Editing a minibinder against a ParB/Sulfiredoxin domain protein

The target is a ParB/Sulfiredoxin domain-containing protein from Actinomycetes, or possibly one domain of it: MTWEELVAANPEVIRRTLPLVPWRIELLWRLDLPVRRVAVRELEWLFDLPLWQRDGVRFQVSPRQVRTNPERFPDHYRRVMESDLEYPIHLVEHNGRLVVLDGFHRLLKASVLGLAEIDAMVLSQADLRSVCADGR

The starting design is a 71-residue minibinder: MTRRERQEERVEERIRNFEEFYDELKEELFPDEDDDDDDSLKEVIYVYLSNLYAFDGDEDELIEYAKELLQ

Predicted structure:
């Protein structure tokens, strides 16, 4: 089983939107980058991605559905609202647009709270390669 | 303790929590025990689960996904 096979299980909209490279959580979270303020509105287009499970089935629920219908998705909404905005999210430029590597819950929380900006660390492509398995 | 030191400590705690989760999962996924039979597969699974954990880590869901991958 390869990384490419695992990526293929994602819906096409996710595959063409997110880089889906094999970054390691312990490298990403330890990366020392400056914290920047990024407009939440610049990232809200990502809320249509069907990122989250429903009834154990992957890729069924988008952040926008959770924001619009919190009582329909109470476990997802609770996790969103419990997330800690003190931790900057991680972004990377992919196909000319900023996308999220880590922090979709925090981003949605910022949106629910009506915040104009969120703290983020923005990776270059070289930064992203430095946190991937096999150094790619 | 400074604010930066607190943040670094919380980051290390998050990493440790994932590593403990993965260590328990390894026993379930690879019961015959590690060795070096297929270290590339174990690495791919580790990385994949760490990515899912960062997105939305429900540990029970991650366990079921890992089992499906190994079938």
């Amino acid at each position: 089983m390869t990384w490419e096979e695992l990526v293929a299980a994602n819906p096409e909209v996710i595959r063409r939107t997110l880089p889906l490279v094999p970054w390691r959580i312990e490298l990403l979270w330890r990366l020392d980058l400056p914290v920047r303020r990024v407009a939440v509105r610049e990232l809200e287009w990502l809320f249509d991605l069907p990122l989250w499970q429903r009834d154990g089935v992957r890729f069924q629920v988008s952040p926008r559905q959770v924001r619009t219908n919190p009582e329909r998705f109470p476990d997802h909404y609770r996790r969103v609202m419990e997330s800690d905005l003190e931790y900057p999210i991680h972004l990377v430029e992919h196909n000319g647009r900023l996308v999220v590597l880590d922090g979709f819950h925090r981003l949605l929380k910022a949106s629910v709270l009506g915040l104009a900006e969120i703290d983020a660390m923005v990776l270059s492509q070289a930064d992203l390669r430095s946190v991937c398995a096999d150094g790619r | 303790m400074t604010r930066r030191e607190r943040q670094e400590e919380r980051v290390e705690e998050r990493i440790r929590n994932f590593e403990e989760f993965y260590d328990e999962l390894k026993e379930e996924l690879f019961p015959d025990e590690d060795d070096d039979d297929d270290d590339s597969l174990k690495e791919v699974i580790y990385v994949y689960l760490s990515n899912l954990y960062a997105f939305d880590g429900d540990e029970d869901e991650l366990i079921e996904y890992a089992k499906e991958l190994l079938q």

The binder meets the target with three helices. Helix 1 lies along the target's Ile25, Glu26, Trp29 and Arg30. Helix 2 crosses a largely hydrophobic stretch that includes the target's Trp3, Leu6, Pro22 and Trp23. The following loop reaches the target's Arg79, and helix 3 rests against its Met1, Leu6, Gln53 and Arg58.

All structures and outcomes here are computed predictions, assessed at the interface, and none is measured. Each round applies one or more edits to the incumbent, the best binder so far.

Round 1. The Glu12Thr + Tyr48Asp + Ser50Gln mutant is predicted to bind far less avidly than the starting design, which remains the incumbent. Originally, the binder's Glu12 forms a salt bridge with target Arg30, its Tyr48 lies against target Trp3 and Leu6 and hydrogen-bonds to target Arg58, and its Ser50 touches target Ile25. The mutant cannot be placed reliably, so its contacts are unknown. A carboxylate beside hydrophobic side chains is plausibly costly, but any of the edits could be responsible.

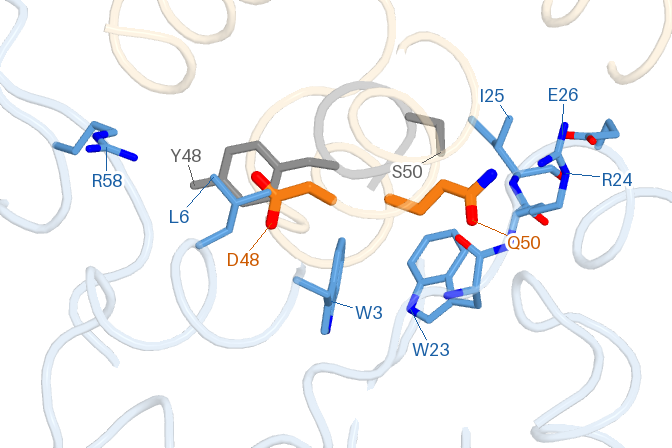
Ser50Gln and Tyr48Asp are laid onto the earlier pose, with old side chains in gray, new ones in orange, and target residues including Trp3, Leu6, Ile25 and Arg58 in blue. These views use one predicted model apiece and draw its polar contacts as dashes; the text goes by what most predictions agree on, which may be fewer bonds.

Round 2. If the binder undergoes Glu12Ile, its complex with the target is expected to form far less readily, and the edit is dropped. Isoleucine cannot replace the salt bridge from helix 1 to target Arg30, and no dependable binding arrangement emerges. Since this edit comes alone, it suggests that the glutamate helps hold the starting design in place.

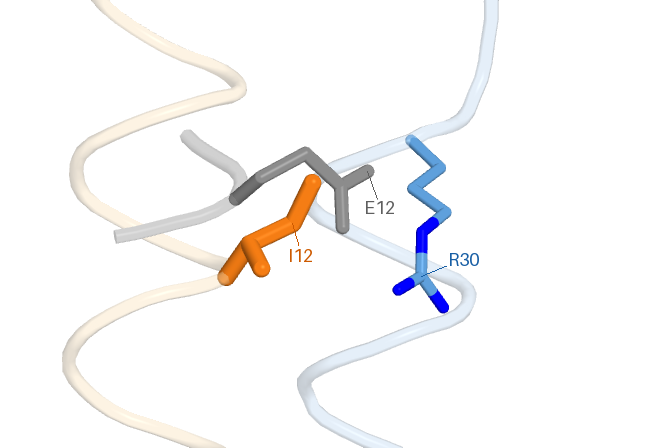
Glu12Ile is laid onto the earlier pose beside target Arg30.

Round 3. Arg14Leu + Ala54Leu + Asp58Gln comes out as probably far looser than the incumbent in the prediction, and is set aside. Before the edits, binder Arg14 leans on target Trp29, binder Ala54 fits against target Trp23 and Asp102, and binder Asp58 pairs with target Arg79. The mutant's position is too uncertain to interpret. Crowding at position 54 or the missing salt bridge might outweigh any relief from removing a positive charge near target Arg106.

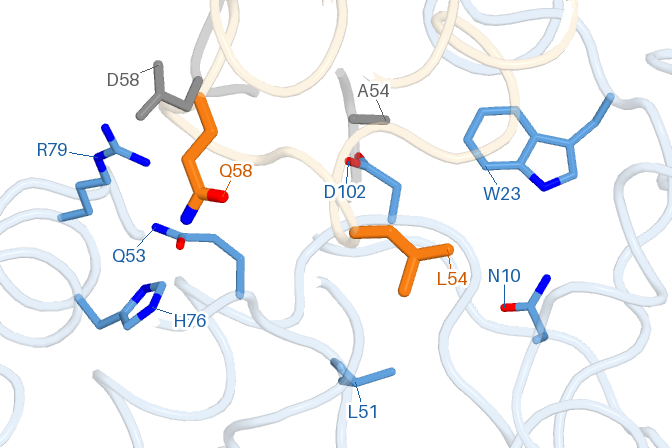
Ala54Leu and Asp58Gln are laid onto the earlier pose near target Trp23, Arg79 and Asp102.

Round 4. The Ala54Arg + Phe55Tyr + Tyr65Ala mutant is predicted to bind about as well as the incumbent, which stays. On helix 2, position 54 moves from target Trp23 and Asp102 to Leu101 and Phe104, while position 55 moves from target Leu18 and Phe104 to Ile25 and Trp29. On helix 3, the new alanine only grazes target Arg58, where the tyrosine rested. Such different partners suggest a shifted binding arrangement whose gains and losses cancel.

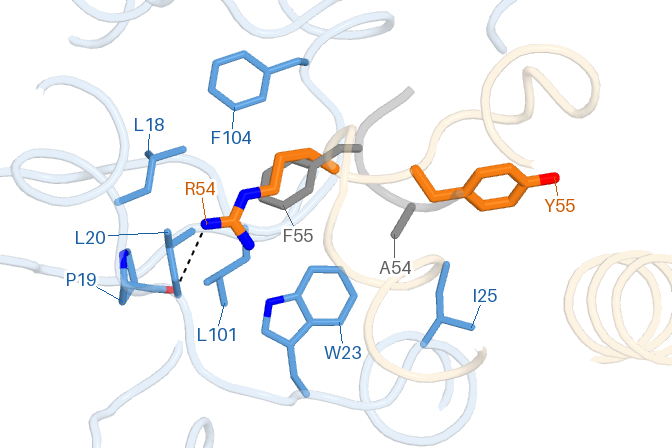
Ala54Arg and Phe55Tyr are shown with the old binder laid onto the new pose, near target Leu18, Trp23, Ile25, Leu101 and Phe104.

Round 5. With Tyr48Phe, the complex is expected to form about as readily as before, so the incumbent keeps its tyrosine. This helix 2 ring still sits against target Trp3 and Leu6, but without the hydroxyl it loses the hydrogen bond to target Arg58. That bond appears dispensable, although a new one from the backbone of binder Gly57 to target Arg79 may compensate.

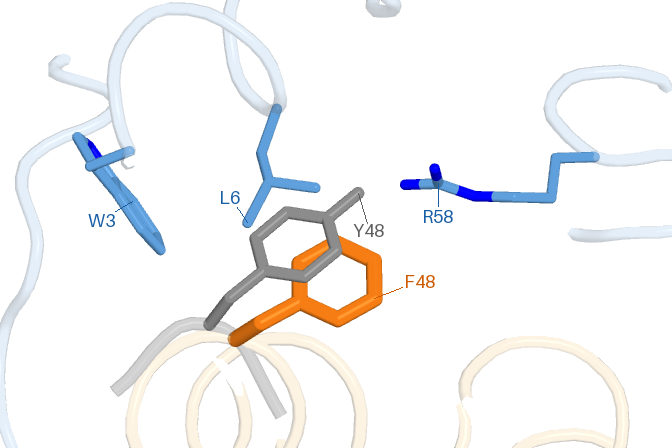
Tyr48Phe is shown with target Trp3, Leu6 and Arg58.

Round 6. Val44Leu + Asn51His + Leu70Phe is modelled as probably far tighter than the incumbent, and all three edits carry forward. On helix 2, Val44 reached only target Leu6, whereas leucine also covers Met1, Thr2 and Trp3. Binder His51 retains contact and hydrogen bonding with target Trp23, and adds packing against target Trp3 and Pro22 and a hydrogen bond to the backbone of target Val21. On helix 3, Phe70 meets target Met1, where leucine had no lasting partner. Larger side chains seem to fill space around the target's hydrophobic N-terminus, though no single edit can take the credit.

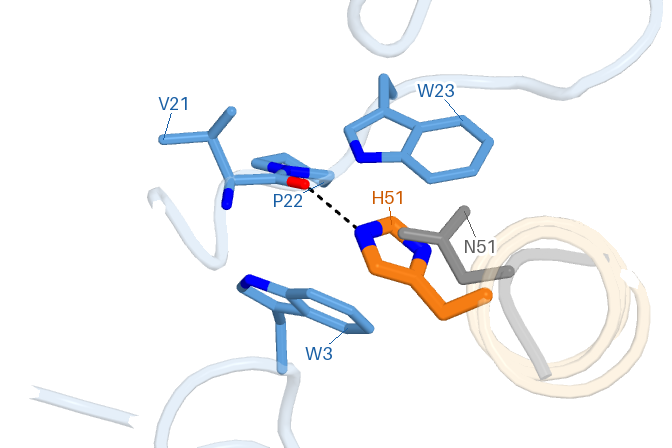
Asn51His is shown with target Trp3, Val21, Pro22 and Trp23.

Round 7. The Phe18Glu + Tyr46Trp + Asp58Glu mutant is predicted to bind far less avidly than the new incumbent and is discarded. Position 18 on helix 1 loses its hold on target Ile25. Binder Trp46 reproduces the tyrosine's contacts with target Arg24 and Glu26, and binder Glu58 makes a salt bridge to target Arg79 and a hydrogen bond to target Gln53. Replacing the hydrophobic ring at position 18 with a charge is the likeliest cause, but it is not tested alone.

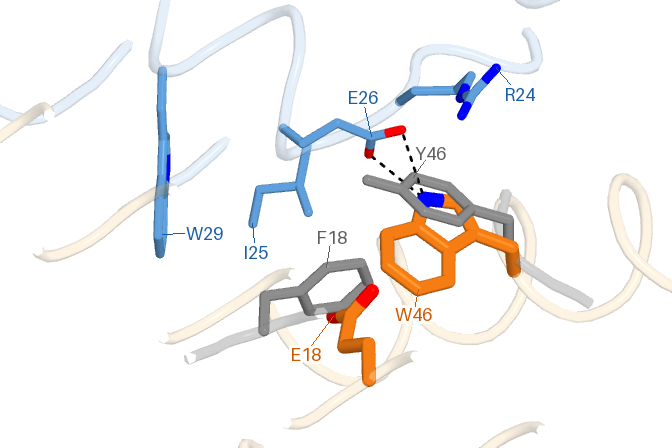
Tyr46Trp and Phe18Glu are shown with target Arg24, Ile25, Glu26 and Trp29.

Round 8. If the binder undergoes Phe55Leu, its complex is expected to form more readily, and this mutant becomes the incumbent. Near the end of helix 2, phenylalanine touched target Leu18 and Phe104. Leucine settles against target Leu51 and Trp52 instead, keeping the backbone hydrogen bond to Trp52. The smaller, branched side chain may suit this patch better than a flat ring. Other shifts may contribute, since binder Glu61 gains a salt bridge to target Arg58 as binder Tyr48 gives up its hydrogen bond there.

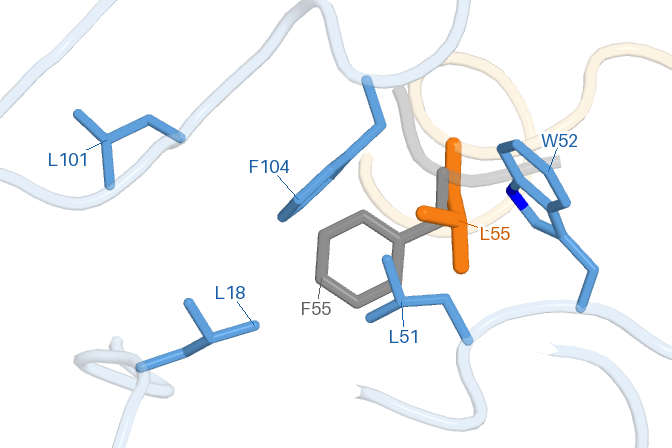
Phe55Leu is shown with target Leu18, Leu51, Trp52, Leu101 and Phe104.

Round 9. For Asp23Arg, the prediction is probably looser binding, so the incumbent stands. Neither side chain at this helix 1 position makes lasting contact with the target, and direct contacts do not explain the result. Farther away, binder Leu55 parts from target Trp52 and binder Glu61 loses its salt bridge to target Arg58, so the charge reversal may act indirectly.

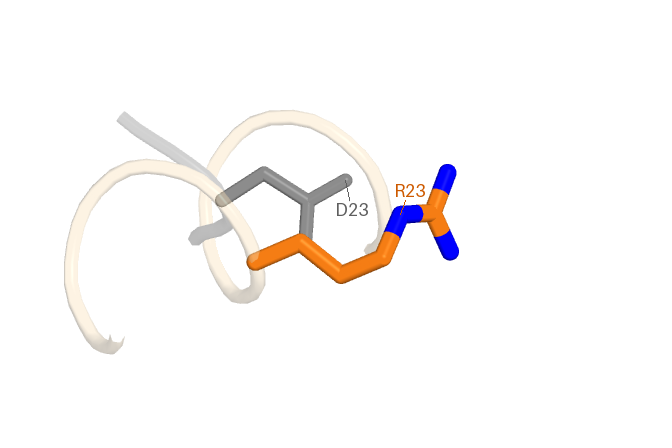
Asp23Arg is shown with no target residue close enough to draw.

Round 10. The Val47Tyr mutant is predicted to bind less avidly than the incumbent and is not kept. In the middle of helix 2, tyrosine preserves valine's contacts with target Trp3 and Pro22 and extends to target Arg24 and Ala133. However, binder Glu43 loses its salt bridge to that same Arg24, and binder Leu55 leaves target Leu51 and Trp52. The bulky ring may gain its contacts at the expense of the surrounding fit.

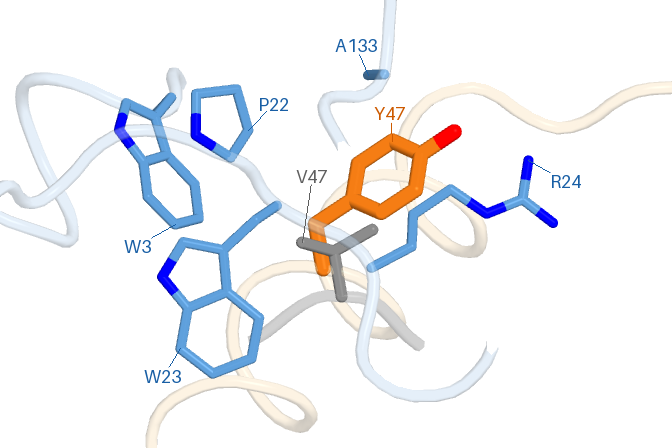
Val47Tyr is shown with target Trp3, Pro22, Trp23, Arg24 and Ala133.

Round 11. With Ser40Pro + Asp56Gly + Leu69His, the complex is expected to form less readily, and the incumbent is unchanged. Binder position 40 has no stable target partner before or after. Binder Gly56 makes a backbone hydrogen bond to target Arg79, which the aspartate only brushed, while binder His69 loses leucine's contact with target Leu6. That loss may matter, as may putting proline and glycine, both often unfavorable in helices, into helix 2.

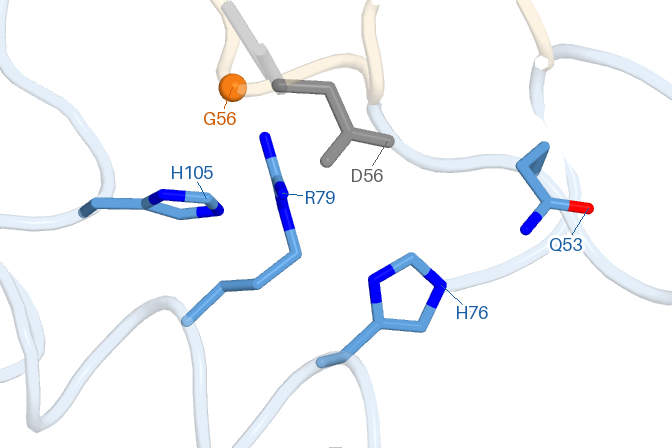
Asp56Gly is shown with target Gln53, His76, Arg79 and His105.

Round 12. Tyr65Phe is modelled as probably looser than the incumbent, so tyrosine stays on helix 3. Phenylalanine still lies against target Arg58 and also touches target Gln53 and Gly56, so the local contacts offer no clear reason. The cost may lie elsewhere, as binder Tyr48 slips off target Trp3 and binder Leu55 off target Leu51 and Trp52.

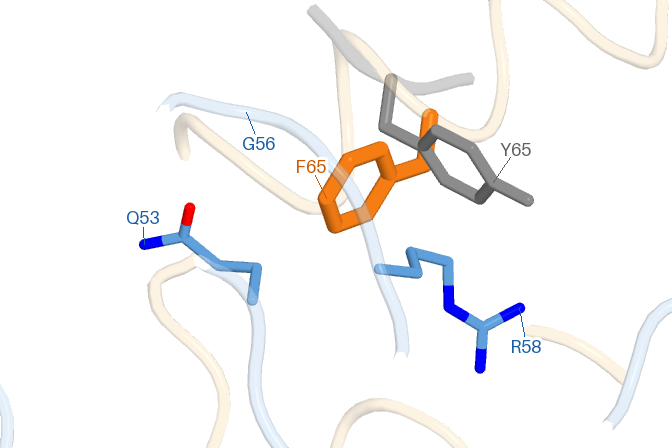
Tyr65Phe is shown with target Gln53, Gly56 and Arg58.

Round 13. The Asp58Tyr mutant is predicted to bind less avidly than the incumbent and is dropped. From the binder's loop, tyrosine spreads across target Gln53, His76 and Arg79, but cannot keep aspartate's salt bridge to Arg79. A complementary charge appears to be worth more here than a broader contact surface.

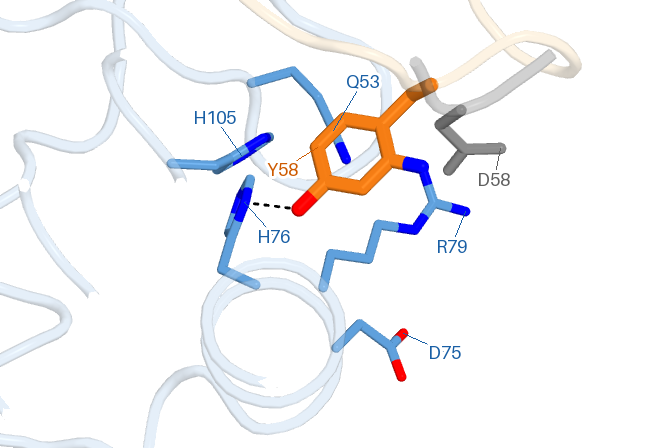
Asp58Tyr is shown with target residues including Gln53, His76 and Arg79.

Round 14. If the binder undergoes Glu12Leu, its complex is expected to form less readily, so the glutamate remains. Leucine only skims target Arg30, and the salt bridge disappears. Leucine generally suits helices well, which makes the missing charge a better explanation than helix disruption. It also fits the earlier results with isoleucine and threonine at this position.

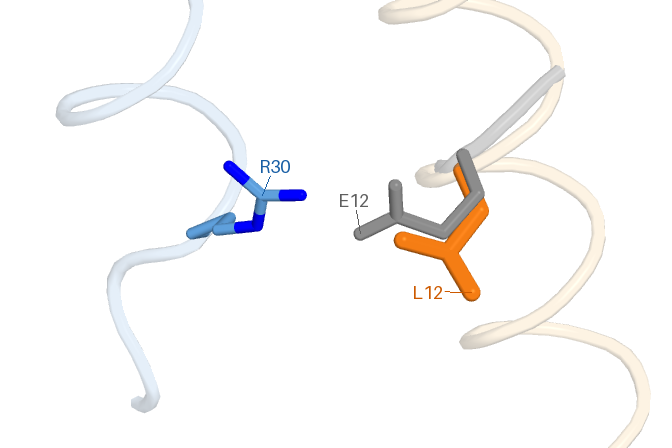
Glu12Leu is shown with target Arg30.

Round 15. For Arg4Glu + Val11Met + Phe70Val, the prediction is probably far looser binding, and the incumbent holds. Reversing the charge at binder position 4 removes the salt bridge to target Asp32. Binder Met11 stays on target Trp29 but trades Arg30 for His90, and the short binder Val70 no longer reaches target Met1 or Leu6. Losing attachments at both ends of the binder plausibly explains the large drop, though the shares cannot be separated.

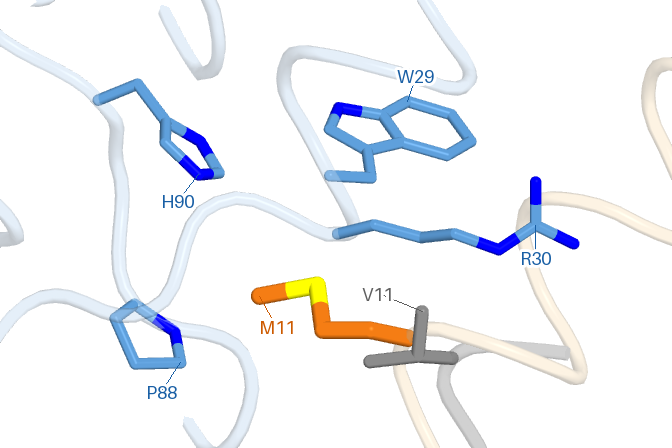
Val11Met is shown with target Trp29, Arg30, Pro88 and His90.

Round 16. The Arg4Phe + Val11Phe + Phe18Tyr mutant is predicted to bind less avidly than the incumbent, and none of these helix 1 edits is kept. Binder Phe11 keeps target Trp29 and exchanges Arg30 for Tyr87, Pro88, His90 and Met121. Binder Tyr18 adds target Glu26 and Trp29 to the existing contact with Ile25. Binder Phe4, however, finds nothing to replace the salt bridge with target Asp32, a loss the wider aromatic coverage may be unable to repay.

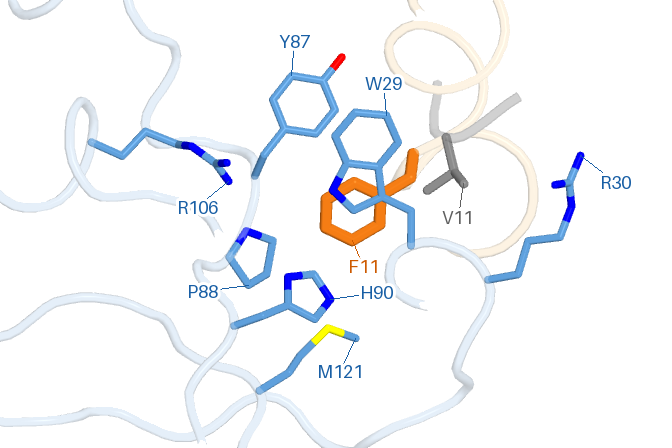
Val11Phe is shown with target residues including Trp29, Tyr87, Pro88, His90 and Met121.

Round 17. With Asp56Gly + Gly57Tyr + Leu69His, the complex is expected to form about as readily as before, and the incumbent stays. Binder position 56 remains at the fringe of the interface, and binder His69 again loses target Leu6. In the loop, where glycine hardly reached target Arg79, tyrosine lies against target Leu51, Trp52, Gln53 and Arg58 and hydrogen-bonds to the backbone of target Leu51 and Phe59. Binder Leu55 meanwhile leaves that patch. The tyrosine may offset the losses, but round 11 is an imperfect comparison because it also includes Ser40Pro.

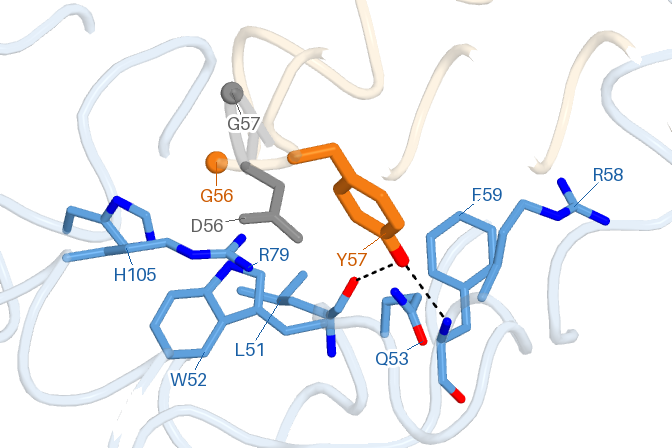
Gly57Tyr and Asp56Gly are shown with target residues including Leu51, Trp52, Gln53, Arg58, Phe59 and Arg79.

The best design overall is the incumbent from round 8, which carries Val44Leu + Asn51His + Phe55Leu + Leu70Phe. It is predicted to bind far better than the starting design, and its interface is modelled with confidence.

Its sequence is: MTRRERQEERVEERIRNFEEFYDELKEELFPDEDDDDDDSLKELIYVYLSHLYALDGDEDELIEYAKELFQ

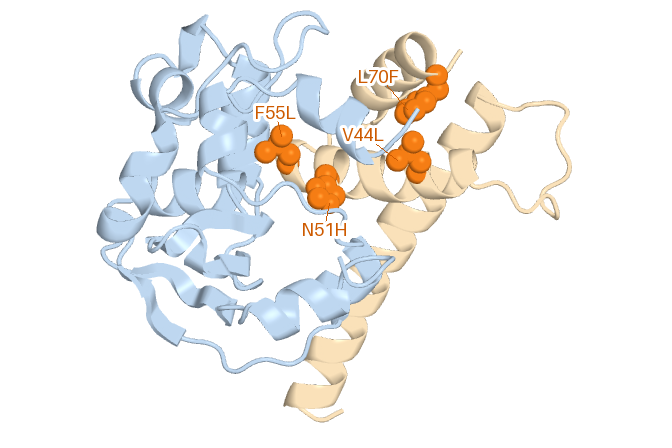
The final complex is shown with the target in pale blue, the binder in pale orange, and side chains that differ from the start as orange spheres.

The predictions favor a binder that covers the target's Met1, Trp3, Leu6, Pro22 and Trp23 with closely fitting, mostly hydrophobic side chains. The binder's Leu44, His51 and Phe70 are favored as a set, with histidine supplying hydrogen bonds as well as packing. Beside them, position 47 prefers valine to tyrosine, and position 48 accepts tyrosine or phenylalanine in the starting design. Position 55 does best with leucine, facing target Leu51 and Trp52, and position 65 prefers tyrosine to phenylalanine against target Arg58.

Around that center, the predictions favor complementary charges: glutamate at binder position 12 for target Arg30, aspartate at 58 for target Arg79 and, on evidence from combined edits only, arginine at 4 for target Asp32. They argue against trading these salt bridges for hydrophobic bulk and, less directly, against placing acids at the aromatic positions 18 and 48 or shrinking position 70. A larger side chain that touches more of the target is generally disfavored here when it costs an existing charge pair.